# Mutating a minibinder against a cytidyltransferase-like protein

The target is a cytidyltransferase-like domain-containing protein from Gammaproteobacteria.

Target sequence: MLIQKIGSVHGRFQPFHNEHLDYILEAKKRCDFLWIGLTKYDRENLTNECSHRELDSSNPWMYSERVMMIRLALLEAGIPLSKFAFIPFPIDDPHKISLYIPENVICYTTIREMWNIEKIKRLEKYGYQVYVLKEDYSEDRLQGTNIRELIRNNNPSWTTMVPKAVSNFIISLNKKI

Starting binder: SAKDFARALLESDLSKEKIFSKIGFYAILANPDGDEEALENTVREQLDFLSENGLEGFTEDAFDDYFDD

The two are predicted to dock like this:
Amino acid sequence: MLIQKIGSVHGRFQPFHNEHLDYILEAKKRCDFLWIGLTKYDRENLTNECSHRELDSSNPWMYSERVMMIRLALLEAGIPLSKFAFIPFPIDDPHKISLYIPENVICYTTIREMWNIEKIKRLEKYGYQVYVLKEDYSEDRLQGTNIRELIRNNNPSWTTMVPKAVSNFIISLNKKI
Amino acid sequence: SAKDFARALLESDLSKEKIFSKIGFYAILANPDGDEEALENTVREQLDFLSENGLEGFTEDAFDDYFDD
């Protein structure tokens, strides 16, 4: 009888893009069930809505919208809904991660530079086993900042940087970011 | 100091991506004990200096996007 192996991934996903999909698919190959952690999930709106939205231009999509992007992308990629689910991932308060996943869940990550290694050390400090999927020192990487700028400027090249399901979802929202 | 390093970055011909890489590298070297708050503060000091001196796009969220968690 096979024991269910449970893994986790995490990211900000503003928006969910093609390299995020590659990361999640690679992690999914190594586990039976995958927790998908969303970071920066509890940003507070402190004052009037217009002011705060302008200040938070780097996080234009709310938690549920990011969940929908990823859910749609994984379904499009053929991953059944029974094989993943979503949780908050308090990367900035790592002592709280155990409120959302048990310590026996494997954390999948990638390394590009020494800064990424510090994140691994933090997770290990709090008891999580970390499995490094890839060390990729490429400078030519997708970045949420660049994708968001292309969307704001109505430059359609952003649609090639995200899964088709994600581009369709973002367009359907008709949200000014 | 973080300001002195950031000034060298400001005066460099480096791309934005290489500047982010150097910011992360310096923060690690400046904080060898790996203290989380000190690492983050050292990153923030460099980003604030660059922004105060007119470079656009050097926010903490852009830094995080470069390293893509």

All structures and binding effects described here are computed predictions, not measurements.

## Glutamate 36 to phenylalanine

Does the binder attach better after this mutation?

Result: No, it is predicted to attach about as before. Binder Glu36, in helix 3, forms a salt bridge with target Arg122. Phe36 still lies against that arginine, and its ring may compensate for the lost charge pair. The starting binder remains the reference, the best design so far.

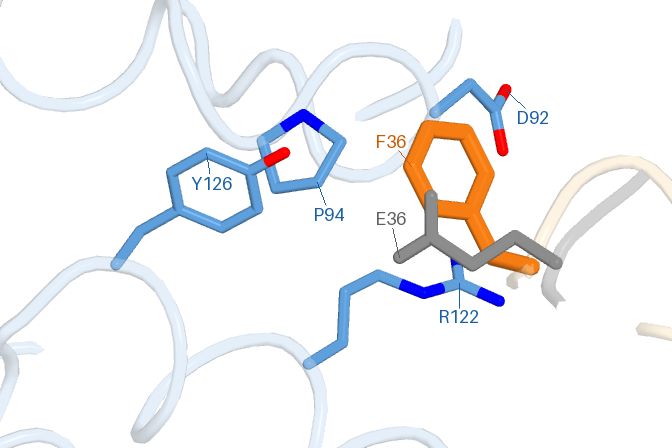
Glutamate 36 (gray) to phenylalanine (orange), with target Asp92, Pro94, Arg122 and Tyr126 in blue. Throughout, dashed lines are the polar contacts of just the one model drawn; some don't hold up in repeat predictions, and the text doesn't count them.

## Glutamate 40 to proline

Could proline cost the binder some grip?

Result: Yes, the predicted grip loosens sharply. Binder Glu40 touches target Trp115 and pairs with Arg122, whereas the mutant cannot be placed reliably. Proline lacks both the charge and a backbone NH, and probably disrupts helix 3.

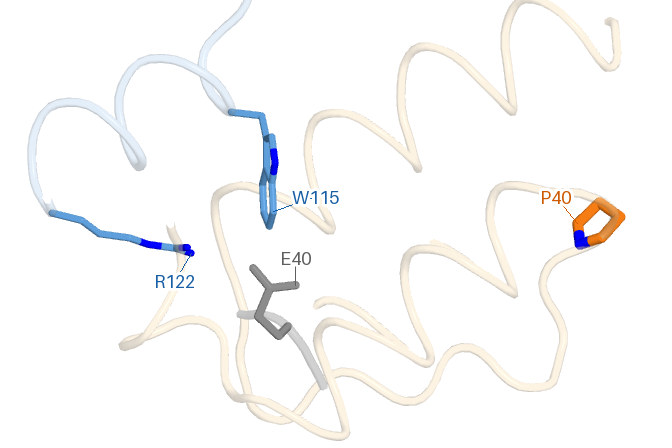
Glutamate 40 to proline, overlaid on the reference pose, with target Trp115 and Arg122.

## Glutamate 36 to lysine, aspartate 61 to asparagine

Gain, loss or no change from this pair?

Result: A large predicted loss. The original acids form salt bridges with target Arg122 and Arg43, respectively. The new design has no dependable binding geometry. Reversing one charge and removing the other could each contribute.

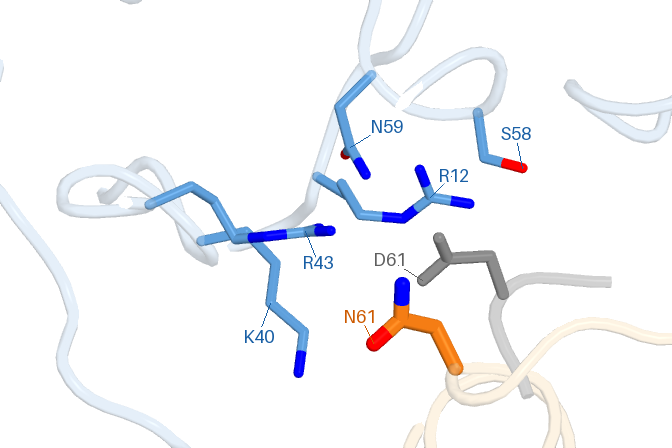
Aspartate 61 to asparagine, overlaid on the reference pose, with target Lys40, Arg43 and Ser58.

## Aspartate 61 to threonine

Does threonine here hurt binding?

Result: Yes, predicted binding suffers badly. Binder Asp61, in helix 4, contacts target Ser58 and pairs with Arg43; with threonine, the binder's placement becomes uncertain. That attraction apparently outweighs any repulsion from nearby target Asp56.

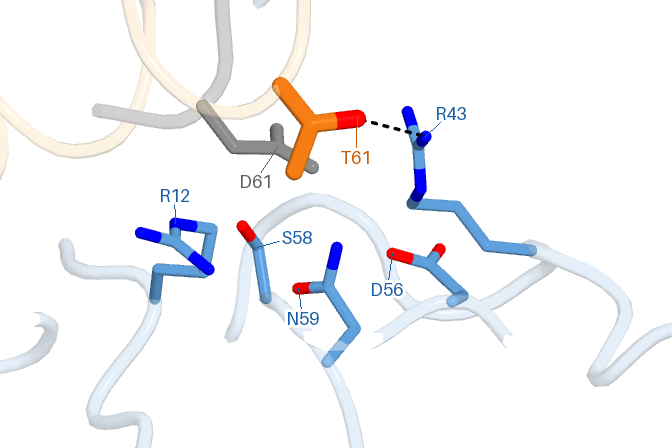
Aspartate 61 to threonine, with target Arg43, Asp56 and Ser58.

## Isoleucine 28 to valine

Is the valine design going to bind worse?

Result: No, it is predicted to bind better, and becomes the reference. Binder Val28, in helix 2, meets target Met114, Trp115 and Glu118, just as isoleucine does. The smaller side chain may fit more comfortably, but the contacts do not explain the gain.

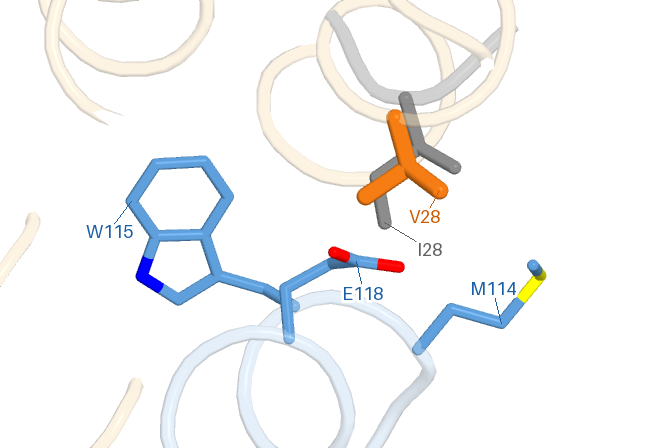
Isoleucine 28 to valine, with target Met114, Trp115 and Glu118.

## Aspartate 65 to tyrosine, aspartate 69 to methionine

What is the verdict on these mutations?

Result: Strongly detrimental in the prediction, with no reliable pose. Binder Asp65, in helix 4, bridges target Arg12 and Arg148 and hydrogen bonds to Thr145, while terminal Asp69 only grazes Arg12. Losing the acid at 65 is the likelier cause, though neither mutation is tested alone.

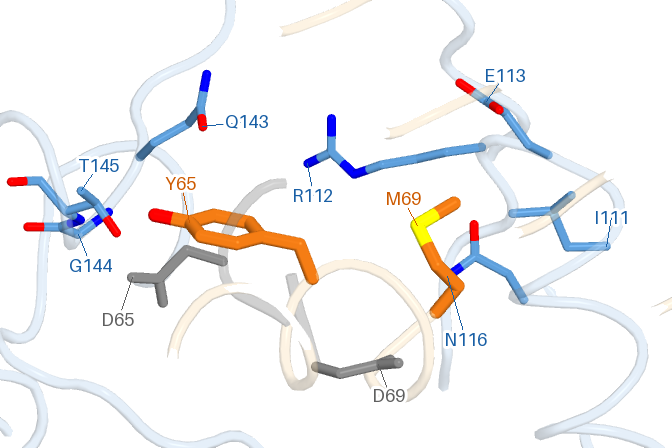
Aspartate 65 to tyrosine and aspartate 69 to methionine, overlaid on the reference pose, with target Arg112, Gly144 and Thr145.

## Glutamate 36 to asparagine, phenylalanine 63 to leucine, phenylalanine 67 to isoleucine, aspartate 69 to asparagine

Does the binder attach better with these mutations?

Result: No, it is predicted to attach far less well. In the reference, helix 4 sets Phe63 and Phe67 against target Trp115, while binder Glu36 touches target Arg122 and binder Asp69 contributes little contact. Removing both rings may undo that packing, but the mutant's placement is unclear and the effects cannot be separated.

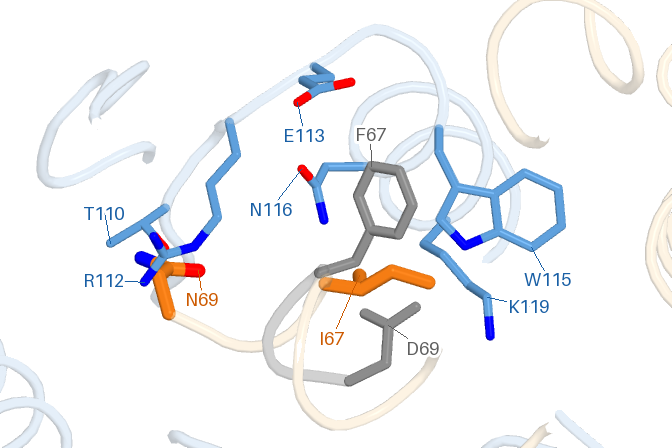
Aspartate 69 to asparagine and phenylalanine 67 to isoleucine, overlaid on the reference pose, with target Glu113, Trp115 and Asn116.

## Leucine 39 to lysine, phenylalanine 67 to tyrosine

Could this pair cost the binder some grip?

Result: Yes, the predicted grip loosens greatly. Binder Lys39, in helix 3, retains leucine's contacts with target Trp115 and Glu118 and adds a salt bridge to the latter. Binder Tyr67 keeps phenylalanine's contacts and adds a hydrogen bond to target Glu113. These favorable-looking additions leave the loss unexplained.

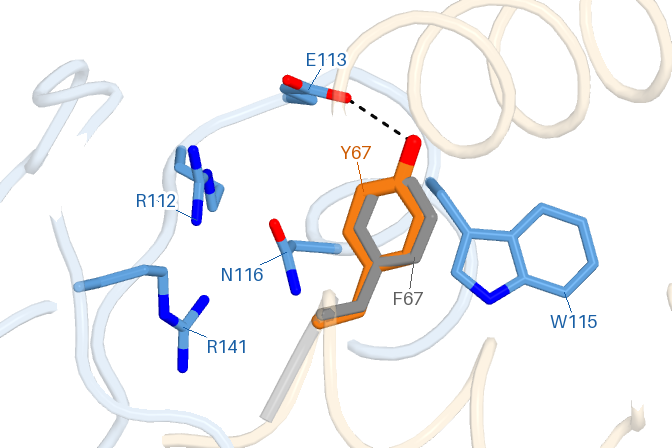
Phenylalanine 67 to tyrosine, with target Glu113, Trp115 and Asn116.

## Glutamate 36 to phenylalanine, leucine 39 to lysine

Gain, loss or no change from this combination?

Result: A predicted gain, and both mutations join Val28 in the reference. Where binder Glu36 touches only target Arg122, Phe36 also reaches Trp115 and Glu118. Binder Lys39 again pairs with target Glu118, despite nearby target Lys121. This suggests either that Tyr67 drives the previous design's loss or that Lys39 needs Phe36 beside it.

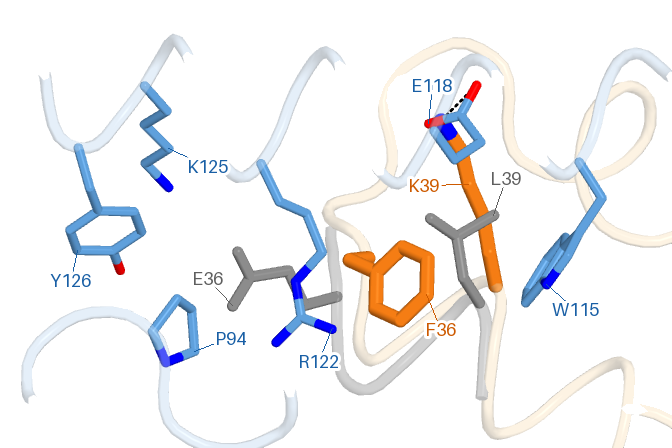
Leucine 39 to lysine and glutamate 36 to phenylalanine, with target Trp115, Glu118 and Arg122.

## Glycine 24 to phenylalanine, phenylalanine 36 to glutamine

Do these mutations hurt binding?

Result: Yes, predicted binding falls steeply, and no trustworthy pose emerges. Binder Gly24, in helix 2, just brushes target Trp115, so a ring there may crowd the interface. Gln36 also gives up the aromatic surface facing target Trp115, Glu118 and Arg122. Either could be responsible.

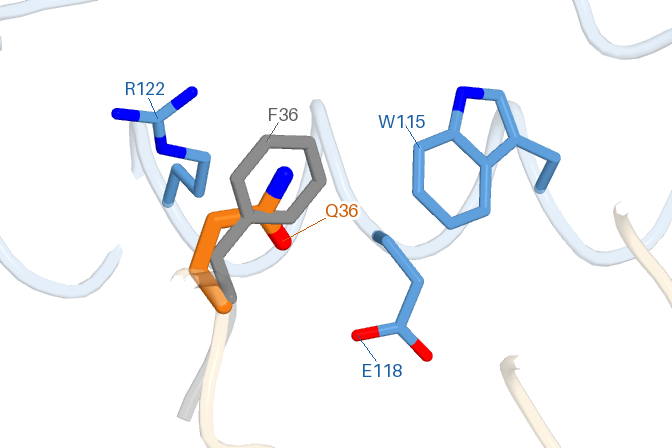
Phenylalanine 36 to glutamine, overlaid on the reference pose, with target Trp115, Glu118 and Arg122.

## Serine 21 to lysine

Is the lysine design going to bind worse?

Result: Yes, far worse by prediction. Binder Ser21, in helix 2, hydrogen bonds to target Glu113. Lysine could in principle pair with that acid, yet the mutant cannot be positioned with confidence. The site may have room only for a short side chain.

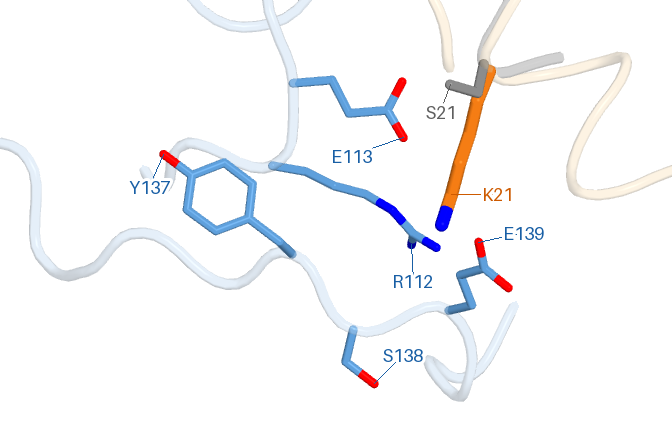
Serine 21 to lysine, overlaid on the reference pose, with target Arg112, Glu113 and Glu139.

## Valine 43 to asparagine

What is the verdict on asparagine here?

Result: Highly detrimental to predicted binding. Binder Val43, in helix 3, rests against target Trp115, while the mutant's arrangement is unresolved. A polar amide probably suits the tryptophan's nonpolar surface poorly.

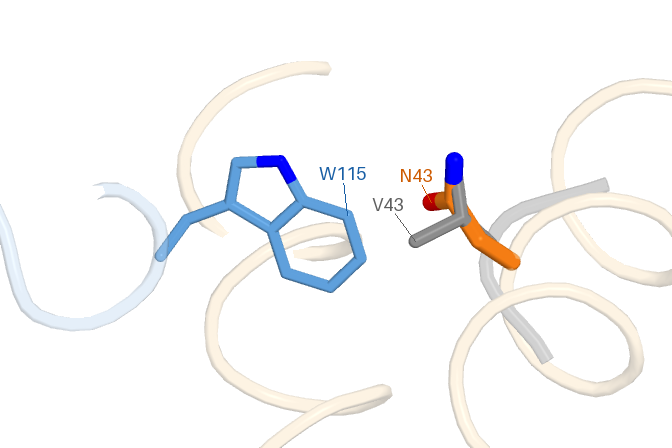
Valine 43 to asparagine, overlaid on the reference pose, with target Trp115.

## Tyrosine 66 to lysine

Does the binder attach better after this exchange?

Result: No, it is predicted to attach less well. Binder Tyr66, in helix 4, lies against target Arg112 and Glu113 and hydrogen bonds to both. Lys66 instead makes a salt bridge to Glu113 and a backbone hydrogen bond to target Arg141. Binder Asp68 gains contacts, but Asp64 loses its salt bridge to target Lys40, and binder Phe67 and Asp69 lose hydrogen bonds. The gains apparently fall short of the losses.

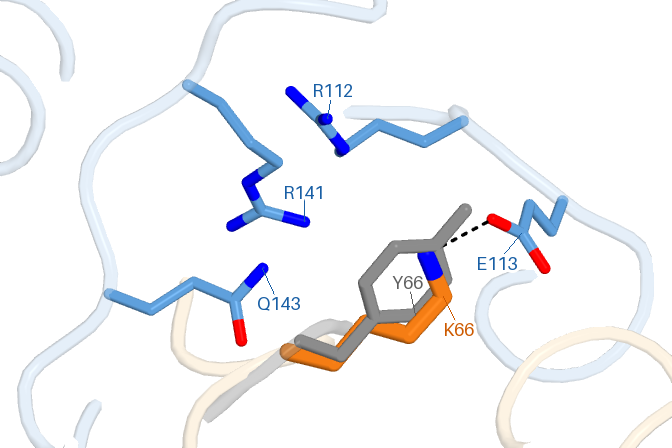
Tyrosine 66 to lysine, with target Arg112, Glu113 and Arg141.

## Lysine 39 to tyrosine, alanine 62 to leucine, aspartate 65 to glutamine, aspartate 69 to threonine

Could this set cost the binder some grip?

Result: Yes, the predicted grip is much looser. The binder shifts, and salt bridges disappear from position 39 to target Glu118, from 65 to target Arg12 and Arg148, and from 69 to target Lys119. Binder Leu62, like alanine, hardly reaches target Thr145. Lost charge pairing is a plausible cause, though no single mutation can be blamed.

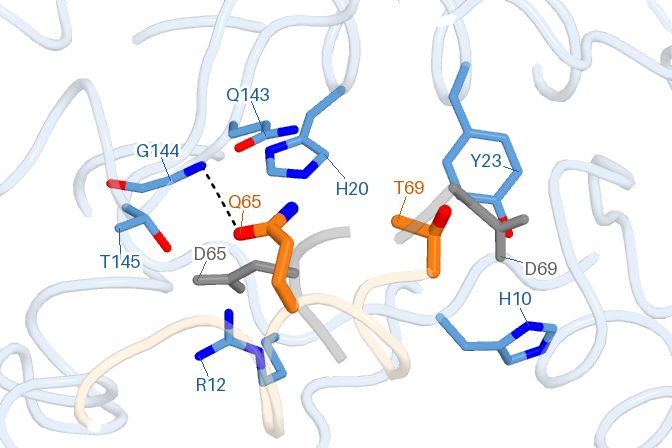
Aspartate 69 to threonine and aspartate 65 to glutamine, with target Arg12, Tyr23, Gln143 and Gly144.

## Alanine 62 to glutamate, aspartate 65 to glutamate, phenylalanine 67 to histidine, aspartate 69 to proline

Gain, loss or no change from these mutations?

Result: A predicted gain, making this design the reference. Unlike alanine, binder Glu62 in helix 4 hydrogen bonds to target Ser58 and pairs with Arg148. Binder Glu65 preserves the bridges to target Arg12 and Arg148. Binder His67 keeps the ring contacts and adds a hydrogen bond to target Glu113, although Tyr67 does that too in a much poorer design. Binder Pro69 gives up aspartate's polar interactions and rests against target Tyr23 and Thr110. The added charge pair may help, but the credit belongs to the set.

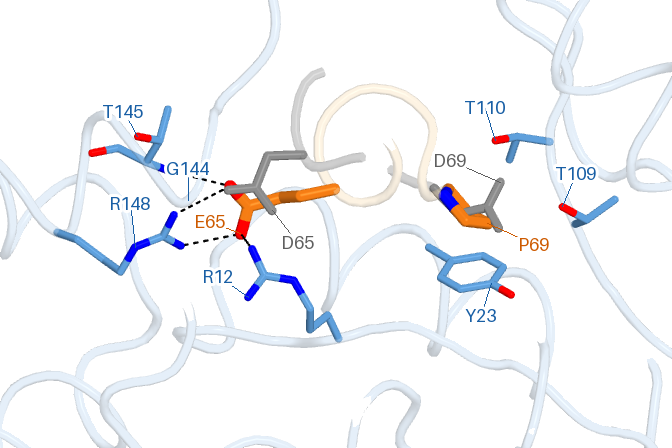
Aspartate 65 to glutamate and aspartate 69 to proline, with target Arg12, Tyr23, Thr110 and Arg148.

## The best design

The best design carries Val28, Phe36, Lys39, Glu62, Glu65, His67 and Pro69, and is predicted to bind far better than the start.

Final sequence: SAKDFARALLESDLSKEKIFSKIGFYAVLANPDGDFEAKENTVREQLDFLSENGLEGFTEDEFDEYHDP

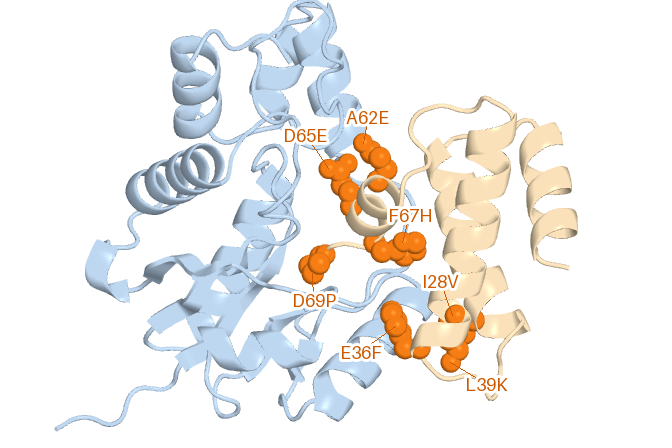
The final complex, with the target pale blue, the binder pale orange and side chains that differ from the start as orange spheres.

## What this target wants from a binder

The predictions favor nonpolar packing around target Met114 and Trp115, supplied by binder Phe25, Val28, Leu29, Phe36, Val43 and Phe63. Valine is preferred to isoleucine at 28, and Phe36 helps in combination with Lys39, which pairs with target Glu118.

They also favor acids at binder positions 61, 62, 64 and 65, facing target Arg12, Lys40, Arg43 and Arg148. Around target Glu113, the preferred binder residues are a small polar Ser21, an aromatic Tyr66, and histidine or phenylalanine at 67.

The modelled outcomes argue against neutralizing binder positions 61 or 65, putting asparagine at 43, or placing lysine at 21 or 66 merely because an acid lies opposite. Proline is accommodated at the chain's end, but is best avoided at 40, within helix 3.